The surface covered by this antibody Fv consists of two loop segments and one face of a helix on a cyanobacterial protein of the low molecular weight phosphatase family. The loops present backbone groups among small and aliphatic side chains, while the helix displays aromatic rings beside an arginine. Every structure and binding effect described here is computed, and none has been measured.

Target sequence: MKKVLFLCTGNYFRSRFAELLFNDLARKQGLEWEADSRGIALGRGIPTIGAISWFTIRKLQSQGVILPKTQRNPIQVNNEDFQTAEIIIAMNEAEHRPLMLKRFPEWVDKVEYWNIRDSHQGLPTIALRKLENNIIQLIERLASS

Starting Fv: VH: EVQLVQSGAEVKKPGESLKISCKGSGYTFTNYAIHWVRQAPGQRLEWMGSILPYNGGTAYNQKFKDRFVFSLDTSVSTAYLQISSLKAEDTAVYYCARYDHLGMDYWGQGTTVTVSS VL: DIQMTQSPSSVSASVGDRVTITCSASQGIDGPLNWYQQKPGKAPKLLIYHASTLQSGVPSRFSGSGSGTDFTLTISSLQPEDFATYYCQYILKFPLTFGGGTKLEIK

The two are predicted to dock like this:
Amino acid sequence: MKKVLFLCTGNYFRSRFAELLFNDLARKQGLEWEADSRGIALGRGIPTIGAISWFTIRKLQSQGVILPKTQRNPIQVNNEDFQTAEIIIAMNEAEHRPLMLKRFPEWVDKVEYWNIRDSHQGLPTIALRKLENNIIQLIERLASS
Amino acid sequence: EVQLVQSGAEVKKPGESLKISCKGSGYTFTNYAIHWVRQAPGQRLEWMGSILPYNGGTAYNQKFKDRFVFSLDTSVSTAYLQISSLKAEDTAVYYCARYDHLGMDYWGQGTTVTVSS
Amino acid sequence: DIQMTQSPSSVSASVGDRVTITCSASQGIDGPLNWYQQKPGKAPKLLIYHASTLQSGVPSRFSGSGSGTDFTLTISSLQPEDFATYYCQYILKFPLTFGGGTKLEIK
């Protein structure tokens, strides 16, 4: 089973959507790929409502993705996560390349960077629609290889 | 079976402090936020705030940010609410509740606090 | 902050009656709203989440609907154990505001 690792800063919104949608689509298409997700820099003391963004849950449910009743907390990325992944994708280059350089300089140039902004600068539904399109394109790329 | 068990009723005088405990069992304590809710006699439910075990993050309703402190001891799967400089208007039942991504699915039995001279 | 207004504040009804309780947001909410049941001297119990989905173990006589600013809890045929206070709660952004409650009493 080949691994895709999705990254955002906090592992609460964008990277969680990417992981769950990817795994649903990959399973439905019989691909030998599996995704996981992590945060590059989990903020100590940052309050959230629940373990995962409501916008992530709502969008996935609207697409017929069956979710577990419980959801794990965000997880801080570690070196083993990078070493086991065949593909590493960060949600937003402007936001995440500086964080990767600071915290994981040996990996910064081994990451594919997308351009999915955090919800605070726009409507969450717009961000998730763009992310959905990127996930579909990734699935097509992996299915053809 | 998920359970939240709170410490017993408290009778206090103005100016004193107290600390209510909320012990979780039957689930992985650090996977869920703990929320605190107050209900004064005959009154509506009031959301006080929350604490996240995995990062220590807290959110307080502005009404309660002054004398109310949330804390955790994850080694014993317990959340705490500390109230300092007690006032008569703090007389209420205080609930803790576990928050999953759907809502407050399991609640403690409540801790009755009476503050009188 | 979003304010949640429940109406009526109380209602008297008989066993077997159909009862409707409303919860109105001070502005449109494009997010989840939950309903809780609280019996005297007891902790609240989650009844409905995300406006319309029944929590596990909740009888099918309970239903929820609504979107935007207006949400409804309906009990299709009251049972003796349904006499309680019902609260709605906004859960998308802090603070997680409860409605004022609706007390359902025996007639």

Antibody residues carry the prefix H: or L: for the heavy or light chain and are numbered sequentially along each, not by an antibody scheme. Target residues have no prefix. In the starting model, CDR-H2 lies along the loop around Pro47 and reaches Asn73 and Pro74. CDR-H3 meets Ile49, Ile52 and Ile57, and the light chain covers Ile49 and the helical residues Trp54, Phe55 and Arg58. Each trial is made on the baseline, the best design so far, and compared with it.

Trial 1, H:Y54L, is predicted to diminish binding greatly. In the baseline, this CDR-H2 tyrosine rests against Leu42, Asn73 and Pro74, bridging the two loop segments. Leucine is hydrophobic but shorter, and lacks the flat face that stacks well on a proline or an amide. The mutant cannot be placed reliably on the target, so the loss of this fit is an inference.

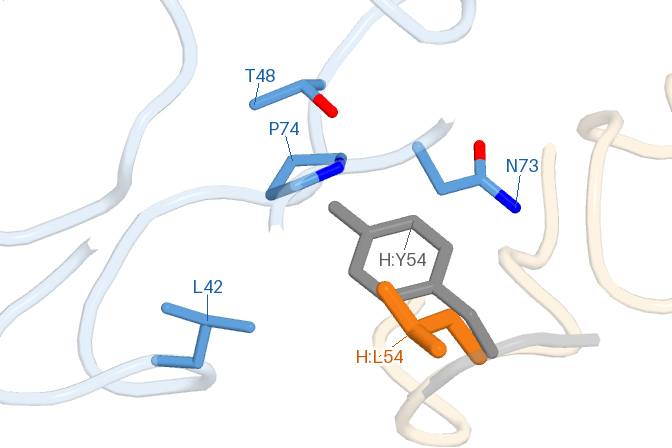
H:Y54L is shown near Leu42, Thr48, Asn73 and Pro74, with the old side chain gray, the new one orange and the target's residues blue. Dashes in these pictures mark polar contacts in a single prediction; a bond that most other predictions lack is treated as absent in the text.

In trial 2, H:N31T/H:L52N/H:A59L is strongly disfavored by the calculation. H:Asn31 only grazes the target, whereas H:Leu52 lies on Pro47 and Thr48, and H:Ala59 also touches Pro47. A polar amide at H:52 could weaken this nonpolar contact, and leucine at H:59 could crowd it. No dependable complex emerges, and the three effects cannot be separated.

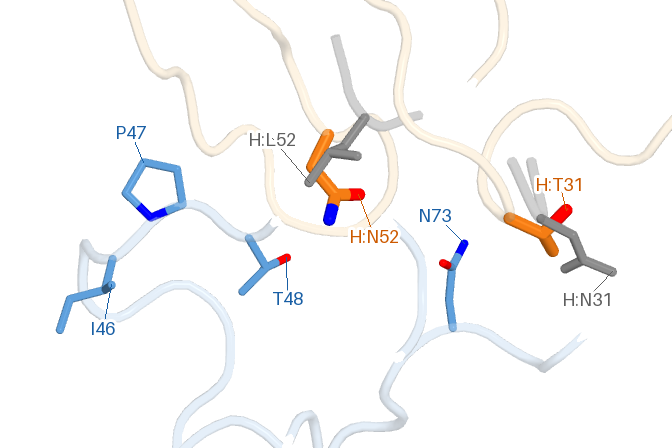
The H:N31T/H:L52N mutations are shown with Ile46, Pro47, Thr48 and Asn73.

For H:G57K, trial 3, the predicted effect is strongly negative. This CDR-H2 glycine skims Gly45, Ile46 and Pro47. Glycine permits close approach and unusual backbone angles, and a long, charged side chain may interfere with either, although the mutant's position is too uncertain to tell.

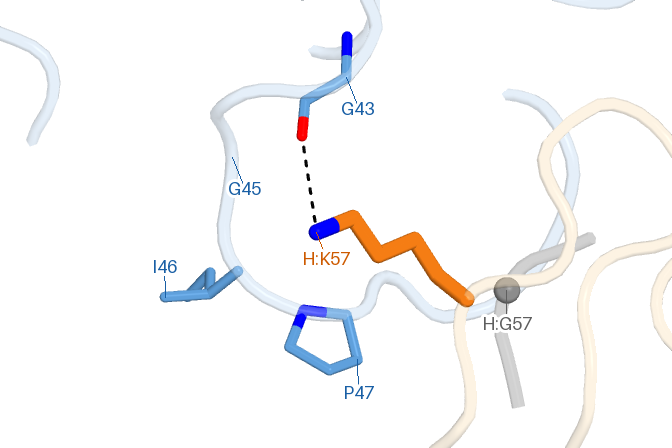
H:G57K appears beside Gly43, Gly45, Ile46 and Pro47.

Trial 4 introduces H:N55Y, and the modelled interface deteriorates sharply. H:Asn55 hydrogen-bonds to the backbone of Gly43 and Ile46, while its own backbone bonds to that of Gly45. A compact amide suits such exposed peptide groups. Tyrosine probably cannot reproduce that geometry, and the calculation finds no convincing placement for the mutant.

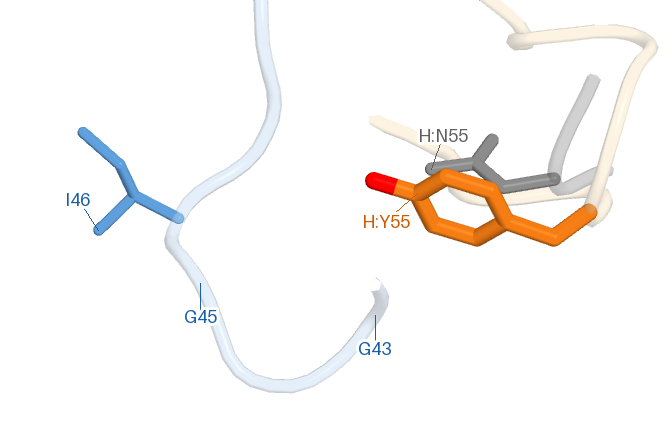
H:N55Y is drawn with Gly43, Gly45 and Ile46.

The combination in trial 5, H:L52E/L:D30S/L:L96P, is computed to be highly unfavorable, with no trustworthy binding geometry. It puts a charge where H:Leu52 meets Pro47 and removes the carboxylate through which L:Asp30 forms a salt bridge with Arg58. It also replaces L:Leu96, which contacts Ile49, with a proline that could distort CDR-L3. Any of these might be responsible.

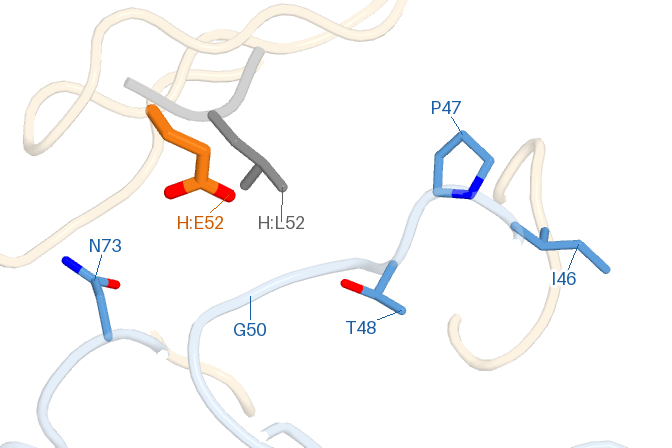
H:L52E is shown among Ile46, Pro47, Thr48, Gly50 and Asn73.

Trial 6 tests H:Y54I, which is predicted to diminish binding severely and leaves the arrangement of the complex unresolved. Like leucine, isoleucine offers an aliphatic surface in place of the ring on Leu42, Asn73 and Pro74. Together, the two single mutants suggest that hydrophobicity alone is insufficient here and that reach or flatness matters.

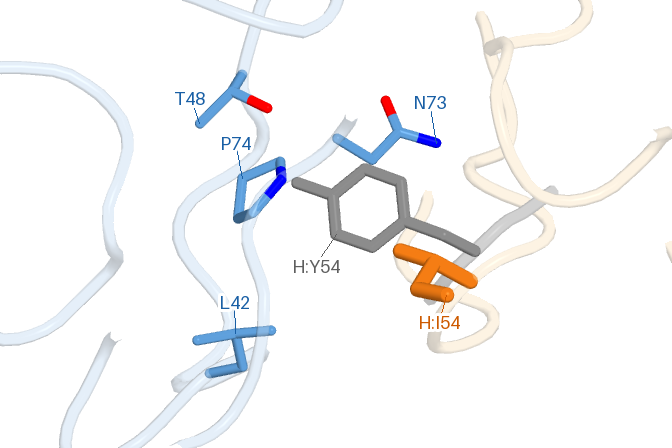
H:Y54I is pictured with Leu42, Thr48, Asn73 and Pro74.

With H:Y54N/L:H50F/L:F94W in trial 7, the predicted effect is heavily negative. L:His50 normally sits against Trp54, and L:Phe94 covers Pro47, Thr48 and Ile49. Both become larger as the ring at H:54 is removed. Losing that ring could suffice, given the earlier trials, so this poorly defined complex says little about the light-chain mutations.

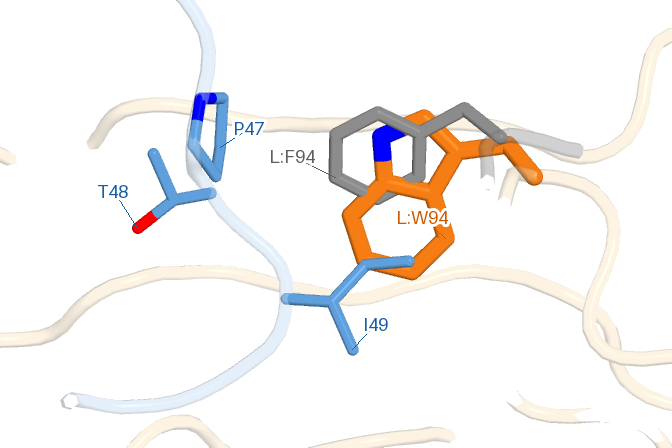
L:F94W is shown against Pro47, Thr48 and Ile49.

Trial 8, H:Y32W, leaves predicted binding essentially unchanged. Tyrosine and tryptophan at this CDR-H1 position both lean on Thr70. The larger ring finds no additional partner, which may explain its lack of benefit, and the baseline keeps tyrosine.

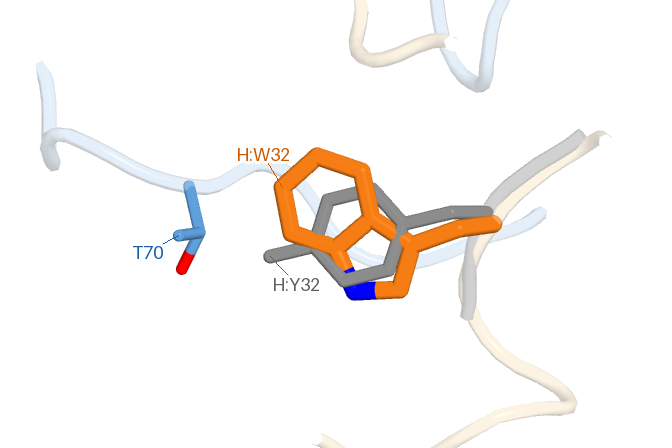
H:Y32W is drawn next to Thr70.

In trial 9, L:G31L is computed to be about neutral. The CDR-L1 glycine lies at the fringe of Trp54 and Arg58, but leucine makes no persistent contact with the target. Elsewhere, H:His101 loses its contact with Ile52. The added hydrophobic bulk apparently contributes little, and the mutation is not retained.

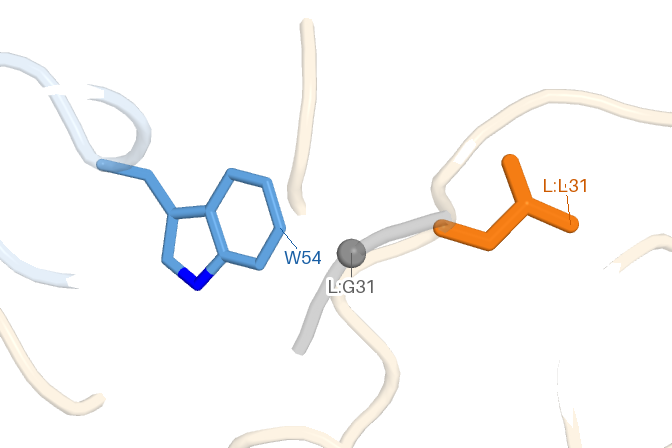
L:G31L appears near Trp54.

Trial 10 combines H:N31Q/H:Y32M/L:P32A and is predicted to boost binding. The mutated positions keep their partners: H:Gln31 still brushes Ala51, Gln71 and Asn73, H:Met32 contacts Thr70, and L:Ala32 lies against Trp54. Nearby, L:Asp30 gains a contact with Trp54, while H:Tyr99 loses one with Gly50. Removing the proline may let CDR-L1 settle against the indole ring, but the contacts do not clearly explain the gain, and no single mutation can be credited. All three enter the baseline.

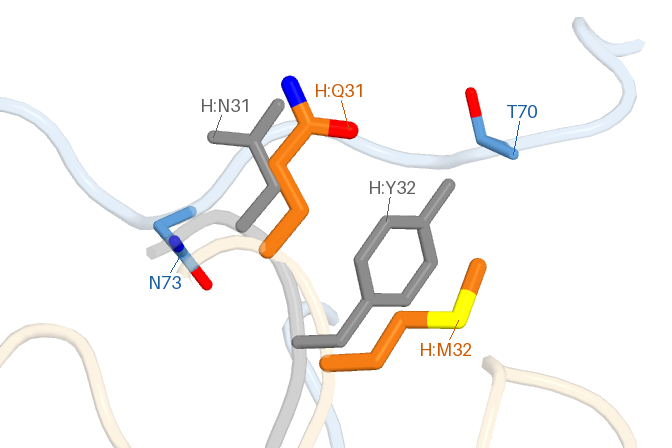
The H:N31Q/H:Y32M mutations are shown with Thr70 and Asn73.

For H:Q31N/H:G57Q/L:D30F in trial 11, the modelled interface deteriorates greatly. Locally, the mutations look productive: H:Asn31 makes a backbone hydrogen bond to Asn73, H:Gln57 bonds to the Gly45 backbone and touches Pro47, and L:Phe30 reaches Phe55 as well as Trp54. H:His35 also gains a bond to the Ile49 backbone. However, H:Leu52 loses Pro47 and Thr48, and H:Asn55 loses its backbone bond to Gly45. A side chain at H:57 may displace CDR-H2, which would agree with the lysine result, although it is not isolated here. New contacts need not repay the loss of established ones.

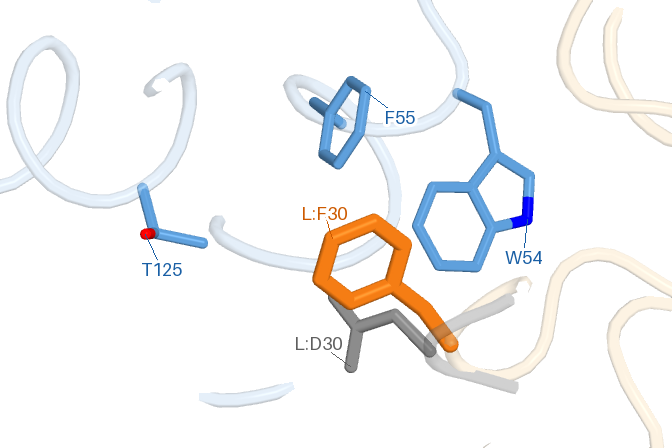
L:D30F is pictured with Trp54, Phe55 and Thr125.

Trial 12, H:H101N, is favored by the calculation. In the baseline, this CDR-H3 histidine presses against Ile52, Ile57 and Gln71. Asparagine keeps the Ile52 contact and adds a hydrogen bond to the backbone of Ala51. H:Tyr99 regains Gly50, while H:Ala59 loses touch with Pro47. The smaller amide probably suits this spot because it satisfies an exposed peptide group while fitting beside a hydrophobic side chain. The mutation is carried forward.

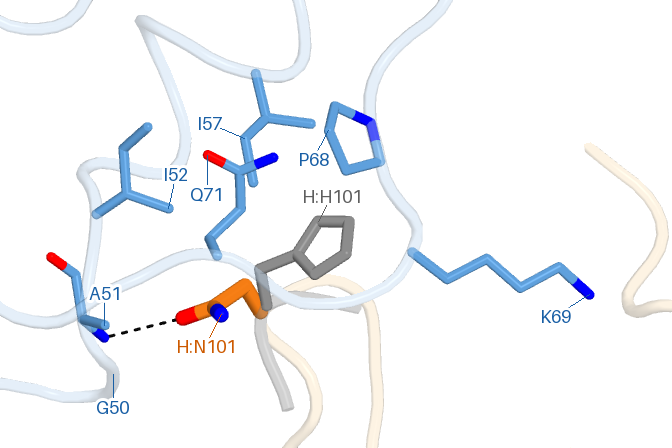
H:H101N is shown among Gly50, Ala51, Ile52, Ile57, Lys69 and Gln71.

In trial 13, H:M32W/H:Y54L/L:L96I is computed to be very unfavorable and yields no credible placement. The original side chains contact Thr70, the Asn73 and Pro74 pair, and Ile49, respectively. On the starting design, tryptophan at H:32 is tolerated and leucine at H:54 is not, making the latter the likeliest cause. The effect of isoleucine at L:96 remains unknown.

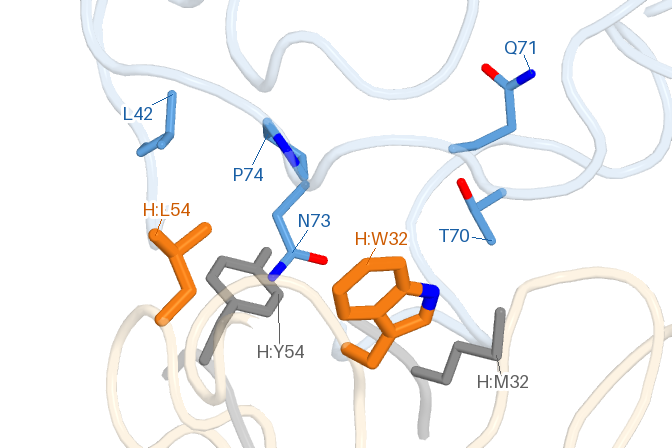
The H:M32W/H:Y54L mutations are drawn with Leu42, Thr70, Gln71, Asn73 and Pro74.

Trial 14, H:Q31D/H:L52Q/L:I91N, is predicted to diminish binding substantially. H:Asp31 remains peripheral, but H:Gln52 only grazes the target where leucine sat firmly on Pro47 and Thr48. Likewise, L:Asn91 gives up the contact of isoleucine with Trp54. H:Asn55 loses its packing against Gly45, and L:Asp30 against Trp54. Gains elsewhere, including a bond from H:Asn101 to the Ile52 backbone and a contact between H:Leu102 and Lys69, do not compensate. Making two hydrophobic contact residues polar is a plausible cause, though neither change is tested alone.

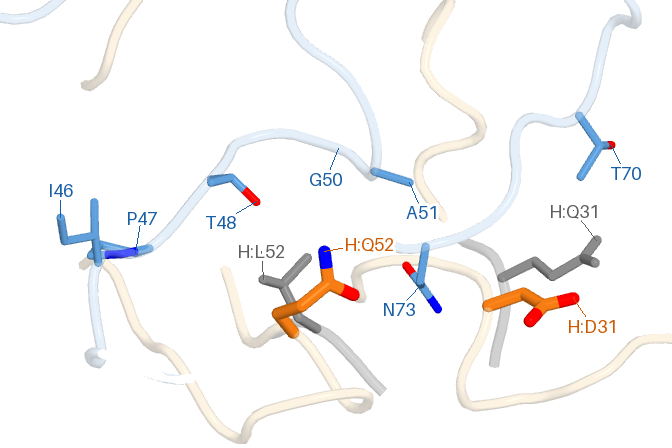
The H:L52Q/H:Q31D mutations appear with Pro47, Thr48, Gly50, Ala51, Thr70 and Asn73.

For H:M104F, trial 15, the predicted effect is positive. Neither methionine nor phenylalanine at this CDR-H3 position makes lasting contact with the target, and the only change at the interface is the loss of a hydrogen bond from L:His50 to Trp54. The contacts therefore do not explain the result. The ring might support the base of CDR-H3 or the pairing of the two chains. It joins the baseline.

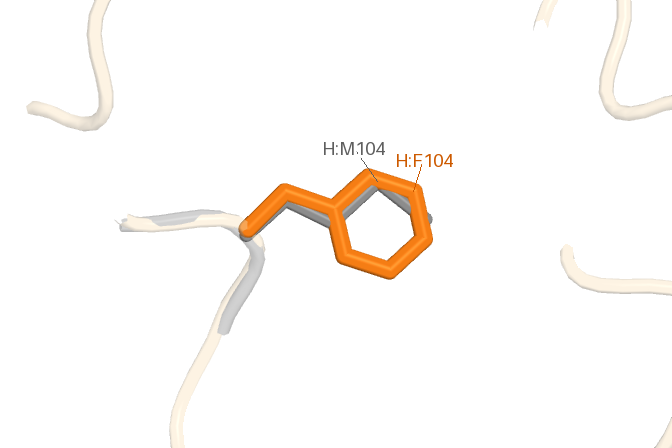
H:M104F is shown with no target residue close enough to be drawn.

Trial 16, H:T30Y/H:Y54Q/H:T58M, is disfavored by the calculation. H:Tyr30 preserves the backbone hydrogen bond to Asn73, and H:Met58, like threonine, only skirts Gly45 and Pro47. The clearest difference is at H:54, where glutamine retains Asn73 but loses Pro74. This again points to the value of the ring. The penalty is milder than with other replacements at H:54, although the baseline and accompanying mutations differ.

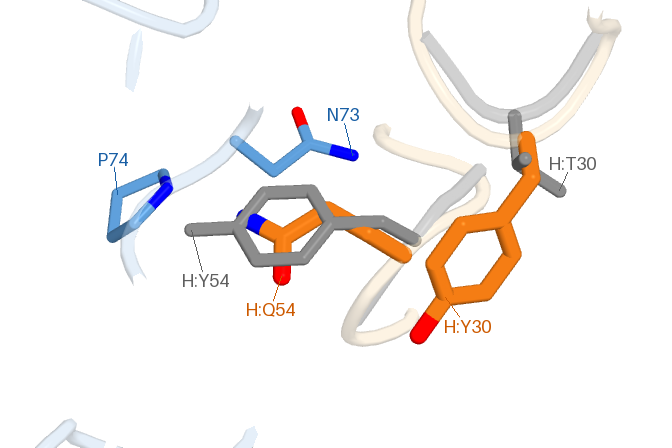
The H:Y54Q/H:T30Y mutations are shown beside Asn73 and Pro74.

In trial 17, H:Q31N makes no appreciable difference to predicted binding. Glutamine now rests on Thr70, whereas asparagine only brushes it and its neighbors, and H:Asp100 gains a salt bridge with Lys69. Either amide seems acceptable here, suggesting that the outcomes of trials 10 and 11 arise mainly from their other mutations. The baseline keeps glutamine.

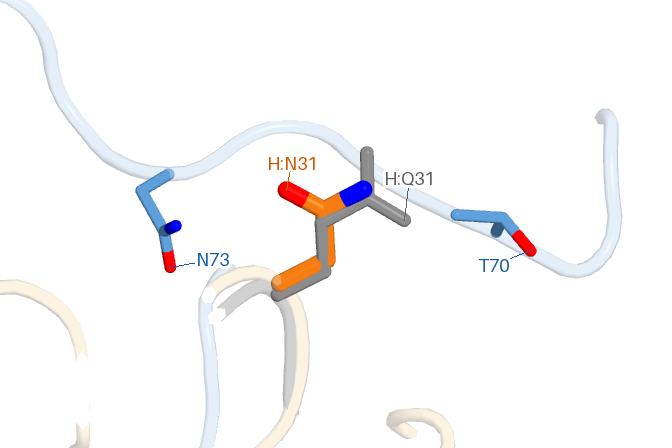
H:Q31N is drawn with Thr70 and Asn73.

The best design overall is that of trial 15, carrying H:N31Q/H:Y32M/H:H101N/H:M104F/L:P32A. Its predicted binding is far better than that of the starting Fv, and its interface is modelled with confidence.

Final Fv: VH: EVQLVQSGAEVKKPGESLKISCKGSGYTFTQMAIHWVRQAPGQRLEWMGSILPYNGGTAYNQKFKDRFVFSLDTSVSTAYLQISSLKAEDTAVYYCARYDNLGFDYWGQGTTVTVSS VL: DIQMTQSPSSVSASVGDRVTITCSASQGIDGALNWYQQKPGKAPKLLIYHASTLQSGVPSRFSGSGSGTDFTLTISSLQPEDFATYYCQYILKFPLTFGGGTKLEIK

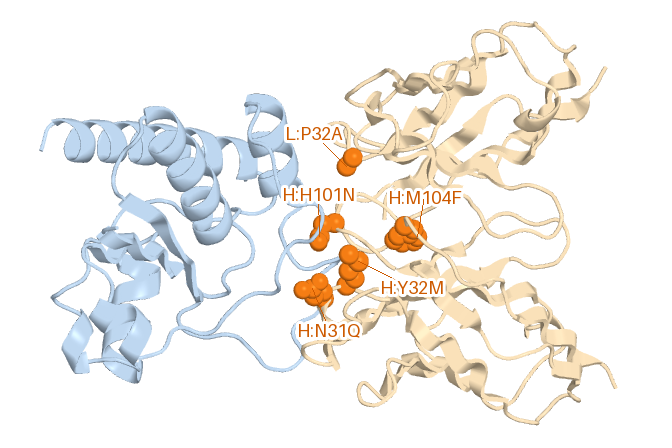
The whole final complex is shown with the target pale blue, the binder pale orange and the side chains that differ from the start as orange spheres.

On this target, the predictions favor small polar side chains against exposed backbone: H:Asn55 at Ile46 and H:Asn101 at Ala51, accompanied in the final model by H:His35 at Ile49. They favor an aromatic ring, H:Tyr54, over Asn73 and Pro74, and glycine at H:57, where CDR-H2 passes close to the target. Nonpolar surfaces cover the stretch from Pro47 to Gly50 through H:Leu52, H:Ala59, H:Tyr99, L:Phe94 and L:Leu96. On the helix, L:Asp30, L:Ala32, L:His50 and L:Leu92 surround Trp54, with L:His50 also bonding to Gln61; the initial salt bridge to Arg58 is absent from the final model. Phenylalanine is preferred at H:104, away from the target, while H:31 and H:32 tolerate some variation.

The calculations argue against removing the ring at H:54, replacing the amide at H:55 with a bulky ring, or adding a long side chain at H:57. Polar residues at H:52 also appear best avoided, although that evidence comes only from combined mutations.